# Mutating a nanobody against a Duganella toxin 43 domain protein

The target was a bacterial toxin 43 domain-containing protein from an unclassified Duganella, possibly a single domain of it, with the sequence: MAEKASGWPVTGGSGPAAGIIGITDTTSVRALCRYYPPGNGVEFVYVPSARQFVTGRPSICSFNGSPHQQLAHSINAVHSYVLGGMLQRGPHGEFLTNEQSGHYGQNWTNFYRHFLPKWLAEMTGLAVRHQSWEAK

The starting binder was a nanobody (VHH) of 118 residues: QVKLEESGGGLVQAGGSLRLSCAASGRTSSIAITGWFRQTPGKERELVAAIVSASGYIHYADSVKGRFTISRDNAKSTVYLQMNSLKPEDTAVYYCAAVLPGIPKDYWGPGTQVTVSS

Structure prediction before any mutation:
Amino acid sequence: MAEKASGWPVTGGSGPAAGIIGITDTTSVRALCRYYPPGNGVEFVYVPSARQFVTGRPSICSFNGSPHQQLAHSINAVHSYVLGGMLQRGPHGEFLTNEQSGHYGQNWTNFYRHFLPKWLAEMTGLAVRHQSWEAK
Amino acid sequence: QVKLEESGGGLVQAGGSLRLSCAASGRTSSIAITGWFRQTPGKERELVAAIVSASGYIHYADSVKGRFTISRDNAKSTVYLQMNSLKPEDTAVYYCAAVLPGIPKDYWGPGTQVTVSS
Repeated sequence: MAEKASGWPVTGGSGPAAGIIGITDTTSVRALCRYYPPGNGVEFVYVPSARQFVTGRPSICSFNGSPHQQLAHSINAVHSYVLGGMLQRGPHGEFLTNEQSGHYGQNWTNFYRHFLPKWLAEMTGLAVRHQSWEAK
Repeated sequence: QVKLEESGGGLVQAGGSLRLSCAASGRTSSIAITGWFRQTPGKERELVAAIVSASGYIHYADSVKGRFTISRDNAKSTVYLQMNSLKPEDTAVYYCAAVLPGIPKDYWGPGTQVTVSS
């Protein structure tokens, strides 16, 4: 039986799966709440039907695709409806999400622009602001 | 394709109740999430409540928790919003919306007016 988080060093990795953080059946939301993406943010994918949200860069991925596609592959979402964007943290610790994904950015609708931030805020207890670029 | 139609709106005194219905027709078995939104003039639409078909997960906006209840009758392809303890700030046009898996398109009803008088 694989133990949750037992193989992670104190200073290593961003969660139970190498380089993957988020809300899934097997991951801790607490790790996501403490995650501050480097630079101008890190990719995320959101799978509404599965209520999964993951971010980060997989440490090892044989899938030949964009970072968003590699995230989707890492959670077996290749046959799912996937939304993608970039994740940042704001000055008050809020999550900032957007729709910047070459592969999954066109999947956003007005429904999900409202639903994701509310769902993510409920799951994490943190404020969430979503920025839409092309769906005005 | 899915068509949505709201009903049950109207004028009600503060403290009163209304039940909104969202009847769906067409490919209704494919609906993944149904939600209720509301909008006042000059403001953006606000998500009020949503129900996820597969899991039964329900979300409510903080402003309506404990007062509003979303429910679904699968046999009639209808989603309801029971609104109790209504306040003047609940006055808005209420829209039903649905999304289908794998389709990057929302389906919206034409809306129904709810007016709560003090």

The site was largely helical. Target residues F111, Y112, H114 and F115 offered an aromatic surface, which the binder covered with its three complementarity-determining loops (CDRs) and with framework residues F37 and L47. The binder's CDR2 also reached target W119, E122 and M123, along with R51 on a strand, while CDR3 met target N107, T109 and N110.

Residues are numbered sequentially along each chain, without an antibody numbering scheme. All structures and binding effects described here were computed, and none was measured in a laboratory. Each trial was made from, and compared with, the best design so far, called the reference, which at first was the starting nanobody.

Trial 1. Y57I, in CDR2, was predicted to destabilize the complex severely. The tyrosine had rested against target R51, F115, W119 and M123 and formed a hydrogen bond with target E122. With isoleucine there, the binder could not be placed reliably, so its new contacts were unknown. Isoleucine is hydrophobic but has neither a broad ring nor a hydroxyl, and it probably could not serve both the nonpolar patch and the carboxylate.

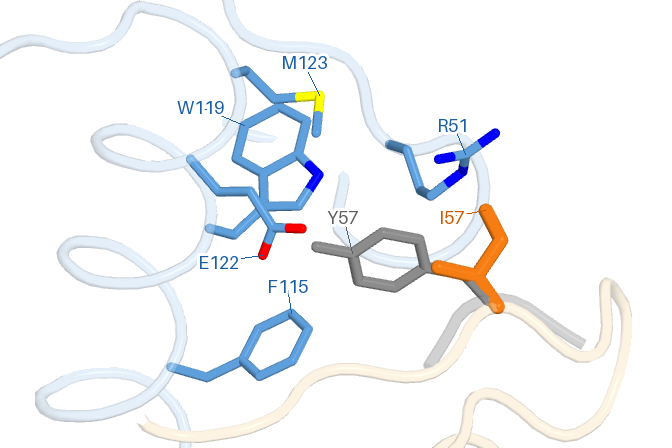
Y57I is overlaid on the reference pose, with the old side chain gray, the new one orange, and target R51, F115, W119, E122 and M123 blue. Only one of the repeated predictions is pictured each time, with dashes for its possible hydrogen bonds; a bond that most other predictions lack is treated as absent in the text.

Trial 2. G35Y in CDR1 and G102Y in CDR3 were together expected to reduce affinity greatly. Binder G35 had only grazed target F111, as G102 had target Y81, and the variant gave no dependable binding arrangement. Glycine fits tight spaces and allows unusual backbone angles, so a tyrosine may have caused crowding or distortion at either position.

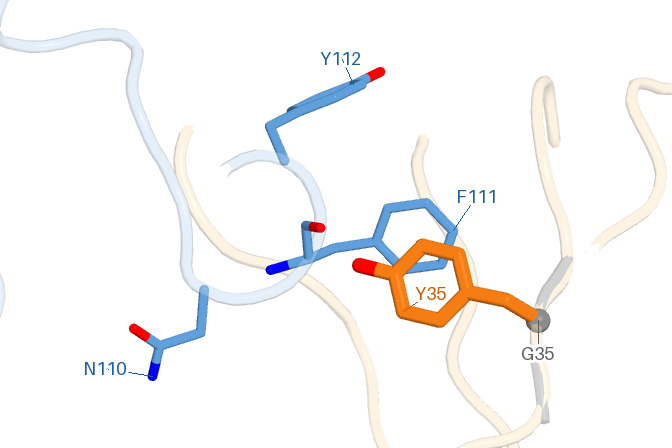
G35Y is superimposed on the reference pose near target N110, F111 and Y112.

Trial 3. Pairing V52T in CDR2 with K105E in CDR3 was predicted to destabilize the complex strongly. Both original residues made only marginal contact, V52 with target F115 and K105 with target T109, and the variant's placement was uncertain. One mutation added polarity beside an aromatic ring and the other reversed a charge, but such light contacts did not explain so large a loss.

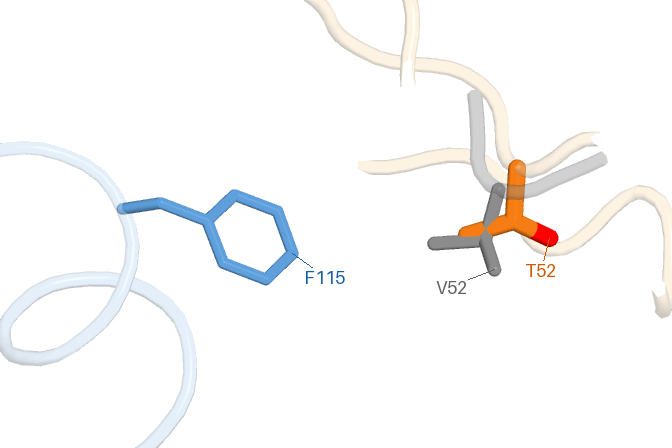
V52T is laid onto the reference pose beside target F115.

Trial 4. G35S with Y57N was expected to reduce affinity sharply. No trustworthy model of the complex emerged. Asparagine can form hydrogen bonds, but it is probably too short and polar to cover target F115, W119 and M123 as the binder's tyrosine had. Any separate cost of serine near target F111 could not be distinguished.

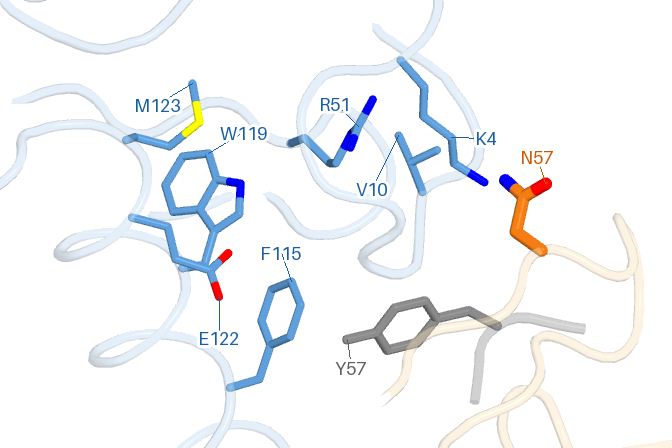
Y57N is shown with target residues including R51, F115, W119, E122 and M123.

Trial 5. V99I, in CDR3, brought a large predicted destabilization of the complex. The valine had sat against target F111 and Y112, whereas the isoleucine variant found no convincing position on the target. Isoleucine differs by just one methylene group, which suggested that there was little spare room beside these rings.

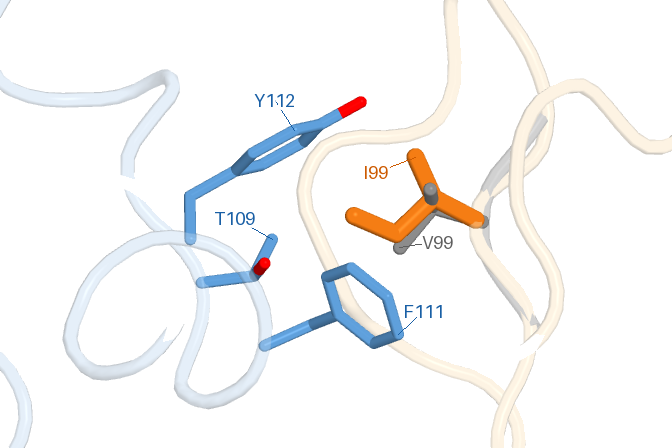
V99I is overlaid on the reference pose with target T109, F111 and Y112.

Trial 6. A54I in CDR2, combined with V99I, was expected to reduce affinity greatly. Binder A54 had no consistent target contact, and the variant's contacts could not be assigned. Since V99I alone had been enough for a large predicted loss, this trial showed only that A54I did not rescue it.

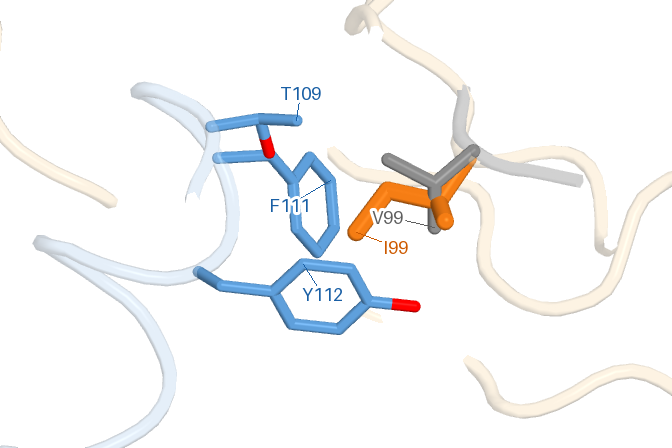
V99I from the double mutant is placed on the reference pose near target T109, F111 and Y112.

Trial 7. Y57G together with the CDR3 mutation P104T was predicted to destabilize the complex severely. Glycine removed the whole side chain that had spanned target R51, F115, W119 and M123, while threonine replaced a proline lying against target N107. The binding geometry was left unresolved. Lost packing and looser loops were both plausible causes, though neither mutation was tested alone.

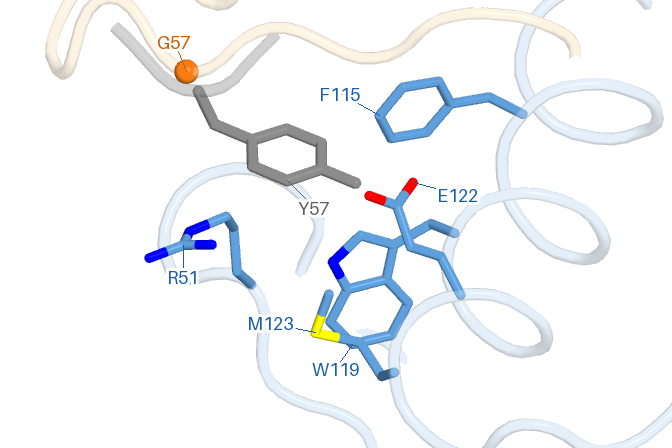
Y57G is superimposed on the reference pose among target R51, F115, W119, E122 and M123.

Trial 8. For T34M, in CDR1, the expected reduction in affinity was large. The threonine had scarcely reached target F111, and the methionine variant could not be positioned with confidence. Direct contacts did not account for the result, although a longer side chain might have disturbed the nanobody's own packing.

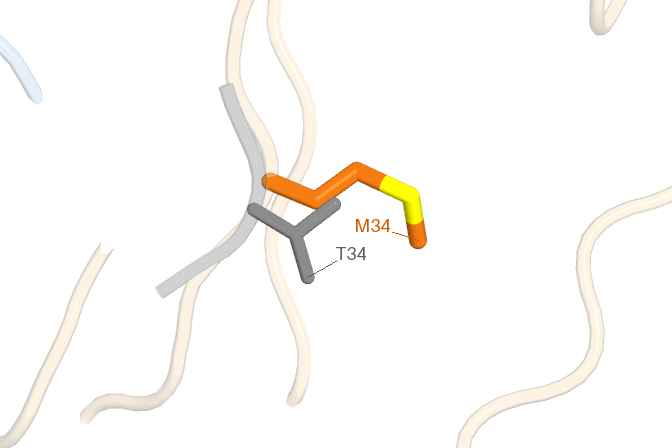
T34M is shown with no target residue close enough to be drawn.

Trial 9. P104V was predicted to destabilize the complex strongly. The proline's contact had been with target N107, and no reliable interface was obtained with valine. Valine offers a similar amount of nonpolar surface but lacks the ring that restrains the backbone, so the proline may have mattered for the shape of CDR3.

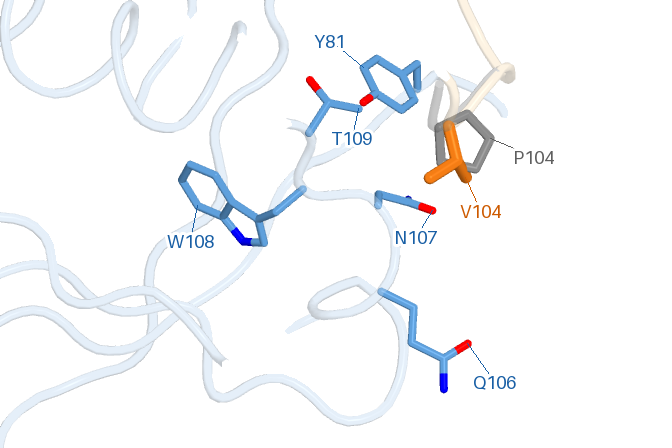
P104V appears with target Y81, Q106, N107, W108 and T109.

Trial 10. I33R, in CDR1, was expected to reduce affinity sharply. The isoleucine had nestled against target F111 and F115, and the arginine variant had no well-defined binding mode. Placing a long, charged side chain on this hydrophobic patch probably cost too much in space or lost hydration.

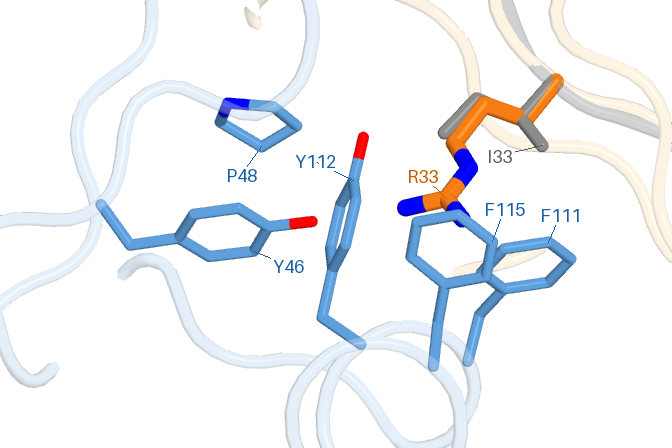
I33R is laid onto the reference pose with target Y46, P48, F111, Y112 and F115.

Trial 11. P104S was predicted to destabilize the complex greatly. Whether serine kept the contact with target N107 was unknown, because the binder's placement was uncertain. A small polar residue had now fared much like nonpolar valine, strengthening the inference that proline's particular geometry counted here.

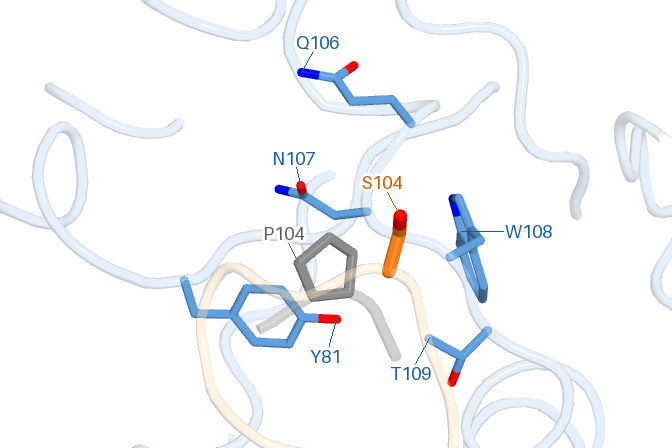
P104S is drawn alongside target Y81, Q106, N107, W108 and T109.

Trial 12. With V99R, a steep reduction in affinity was expected. Arginine put length and charge where the compact valine had met target F111 and Y112, and no credible bound arrangement resulted. A tight limit on size would fit both this trial and V99I. The starting nanobody remained the reference.

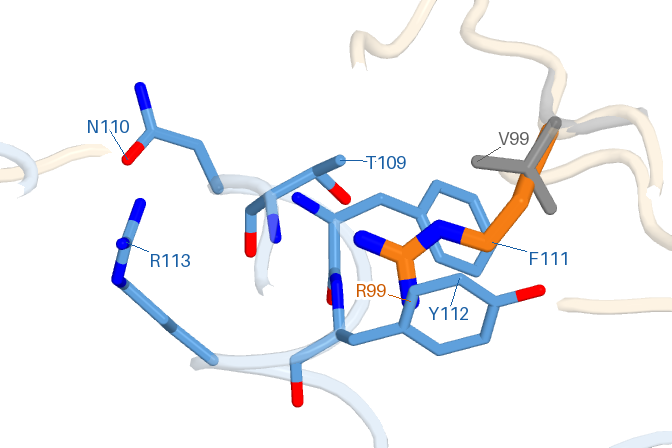
V99R is overlaid on the reference pose near target T109, N110, F111, Y112 and R113.

Trial 13. I33L was predicted to stabilize the complex, and the variant became the reference. Leucine kept the contacts with target F111 and F115 and also reached Y112. Elsewhere, binder L47 and A50 gained contact with target F111, while L47 lost its contact with target K118. Leucine has the same volume as isoleucine but branches farther from the backbone, which apparently suited the aromatic patch better while keeping it nonpolar.

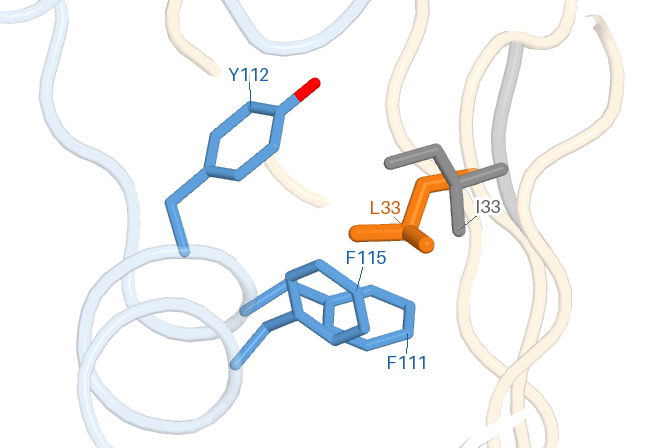
I33L is shown beside target F111, Y112 and F115.

Trial 14. S55D, in CDR2, was expected to enhance affinity and joined I33L in the reference. Serine had simply lain against target R51. Aspartate preserved that contact and added a salt bridge, and binder V52 now leaned on the same arginine. Pairing opposite charges was the likely source of the gain, perhaps helped by the extra packing.

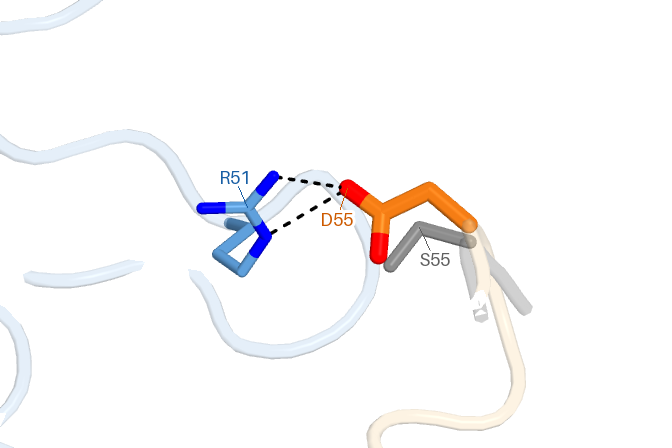
S55D is shown next to target R51.

Trial 15. D106M, in CDR3, was predicted to destabilize the complex severely. The aspartate had touched target T109, N110 and F111, hydrogen bonding to T109 and to the backbone of N110 and F111. The methionine variant yielded no dependable structure for the complex. Backbone NH groups at the start of a helix often lack partners and favor a nearby oxygen, which methionine's side chain could not supply.

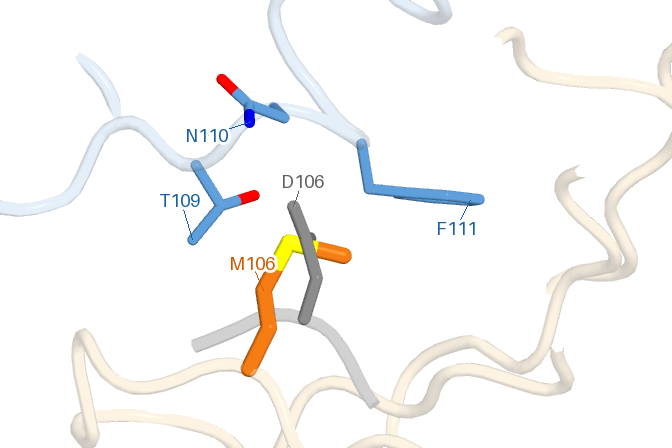
D106M appears with target T109, N110 and F111.

Trial 16. D106T left the predicted affinity essentially unchanged, so the reference kept its aspartate. Threonine retained the hydrogen bonds to target T109 and to the backbone of N110 and F111, although its packing was confined to F111. Read alongside D106M, this suggested that a short side chain with a well-placed oxygen mattered more than a negative charge.

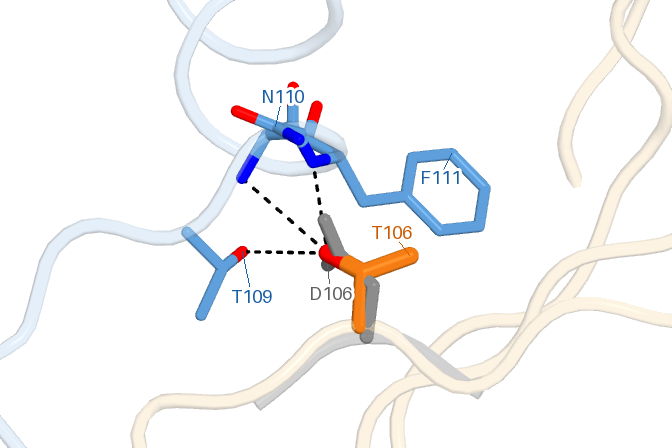
D106T is drawn beside target T109, N110 and F111.

Trial 17. A32L in CDR1 and P101Y in CDR3 were together expected to enhance affinity, and both were carried forward. Binder A32 had only brushed target Y112, and P101 had done the same at target Y81. The new leucine lay against target P48, S49 and Y81, while the tyrosine met target S49, S80 and Y81 and hydrogen bonded to the backbone of Y81. Binder H59 also gained contact with target F115. The larger side chains probably helped by extending the interface onto these target loops, but their separate contributions were unknown.

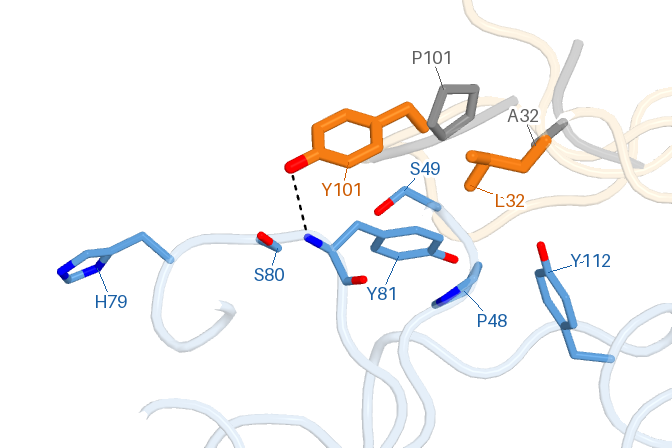
A32L and P101Y are shown with target P48, S49, H79, S80, Y81 and Y112.

The best design overall carried A32L, I33L, S55D and P101Y, which together were expected to enhance affinity greatly over the starting nanobody. Its interface was modelled with confidence, and its sequence was: QVKLEESGGGLVQAGGSLRLSCAASGRTSSILLTGWFRQTPGKERELVAAIVSADGYIHYADSVKGRFTISRDNAKSTVYLQMNSLKPEDTAVYYCAAVLYGIPKDYWGPGTQVTVSS

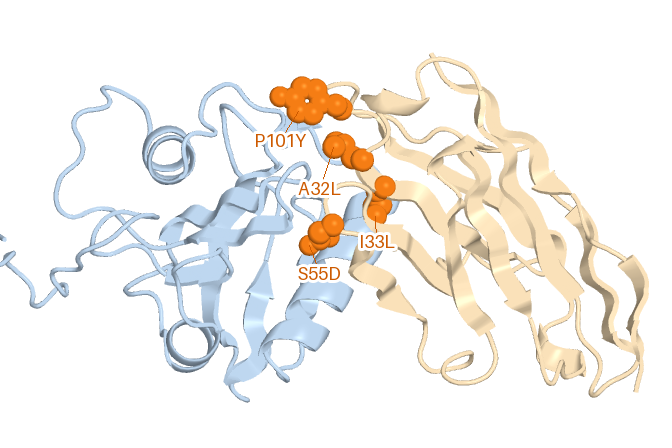
The whole final complex is shown with the target pale blue, the binder pale orange, and the side chains that differ from the start as orange spheres.

The predictions favored a binder that covered target F111, Y112 and F115 with closely fitting nonpolar side chains. That meant leucine at binder position 33 and valine at 99, surrounded by F37, L47, A50, V52 and A97. At binder position 57 they favored tyrosine, which combined broad packing with a hydrogen bond to target E122, a partner it shared with binder H59.

Around this core, the preferred binder had aspartate at 55 to pair with target R51, a short hydrogen-bonding residue such as aspartate or threonine at 106, and proline at 104. Leucine at 32 and tyrosine at 101 were favored as a pair, reaching the target loops around S49 and Y81.

The predictions argued against arginine at binder position 33, larger residues at 99, methionine at 34 or 106, and the replacements tried for Y57 and P104. Mutations at binder G35, V52, A54, G102 and K105 appeared only in unfavorable pairs, so those combinations were best avoided, although the individual effects remained unresolved.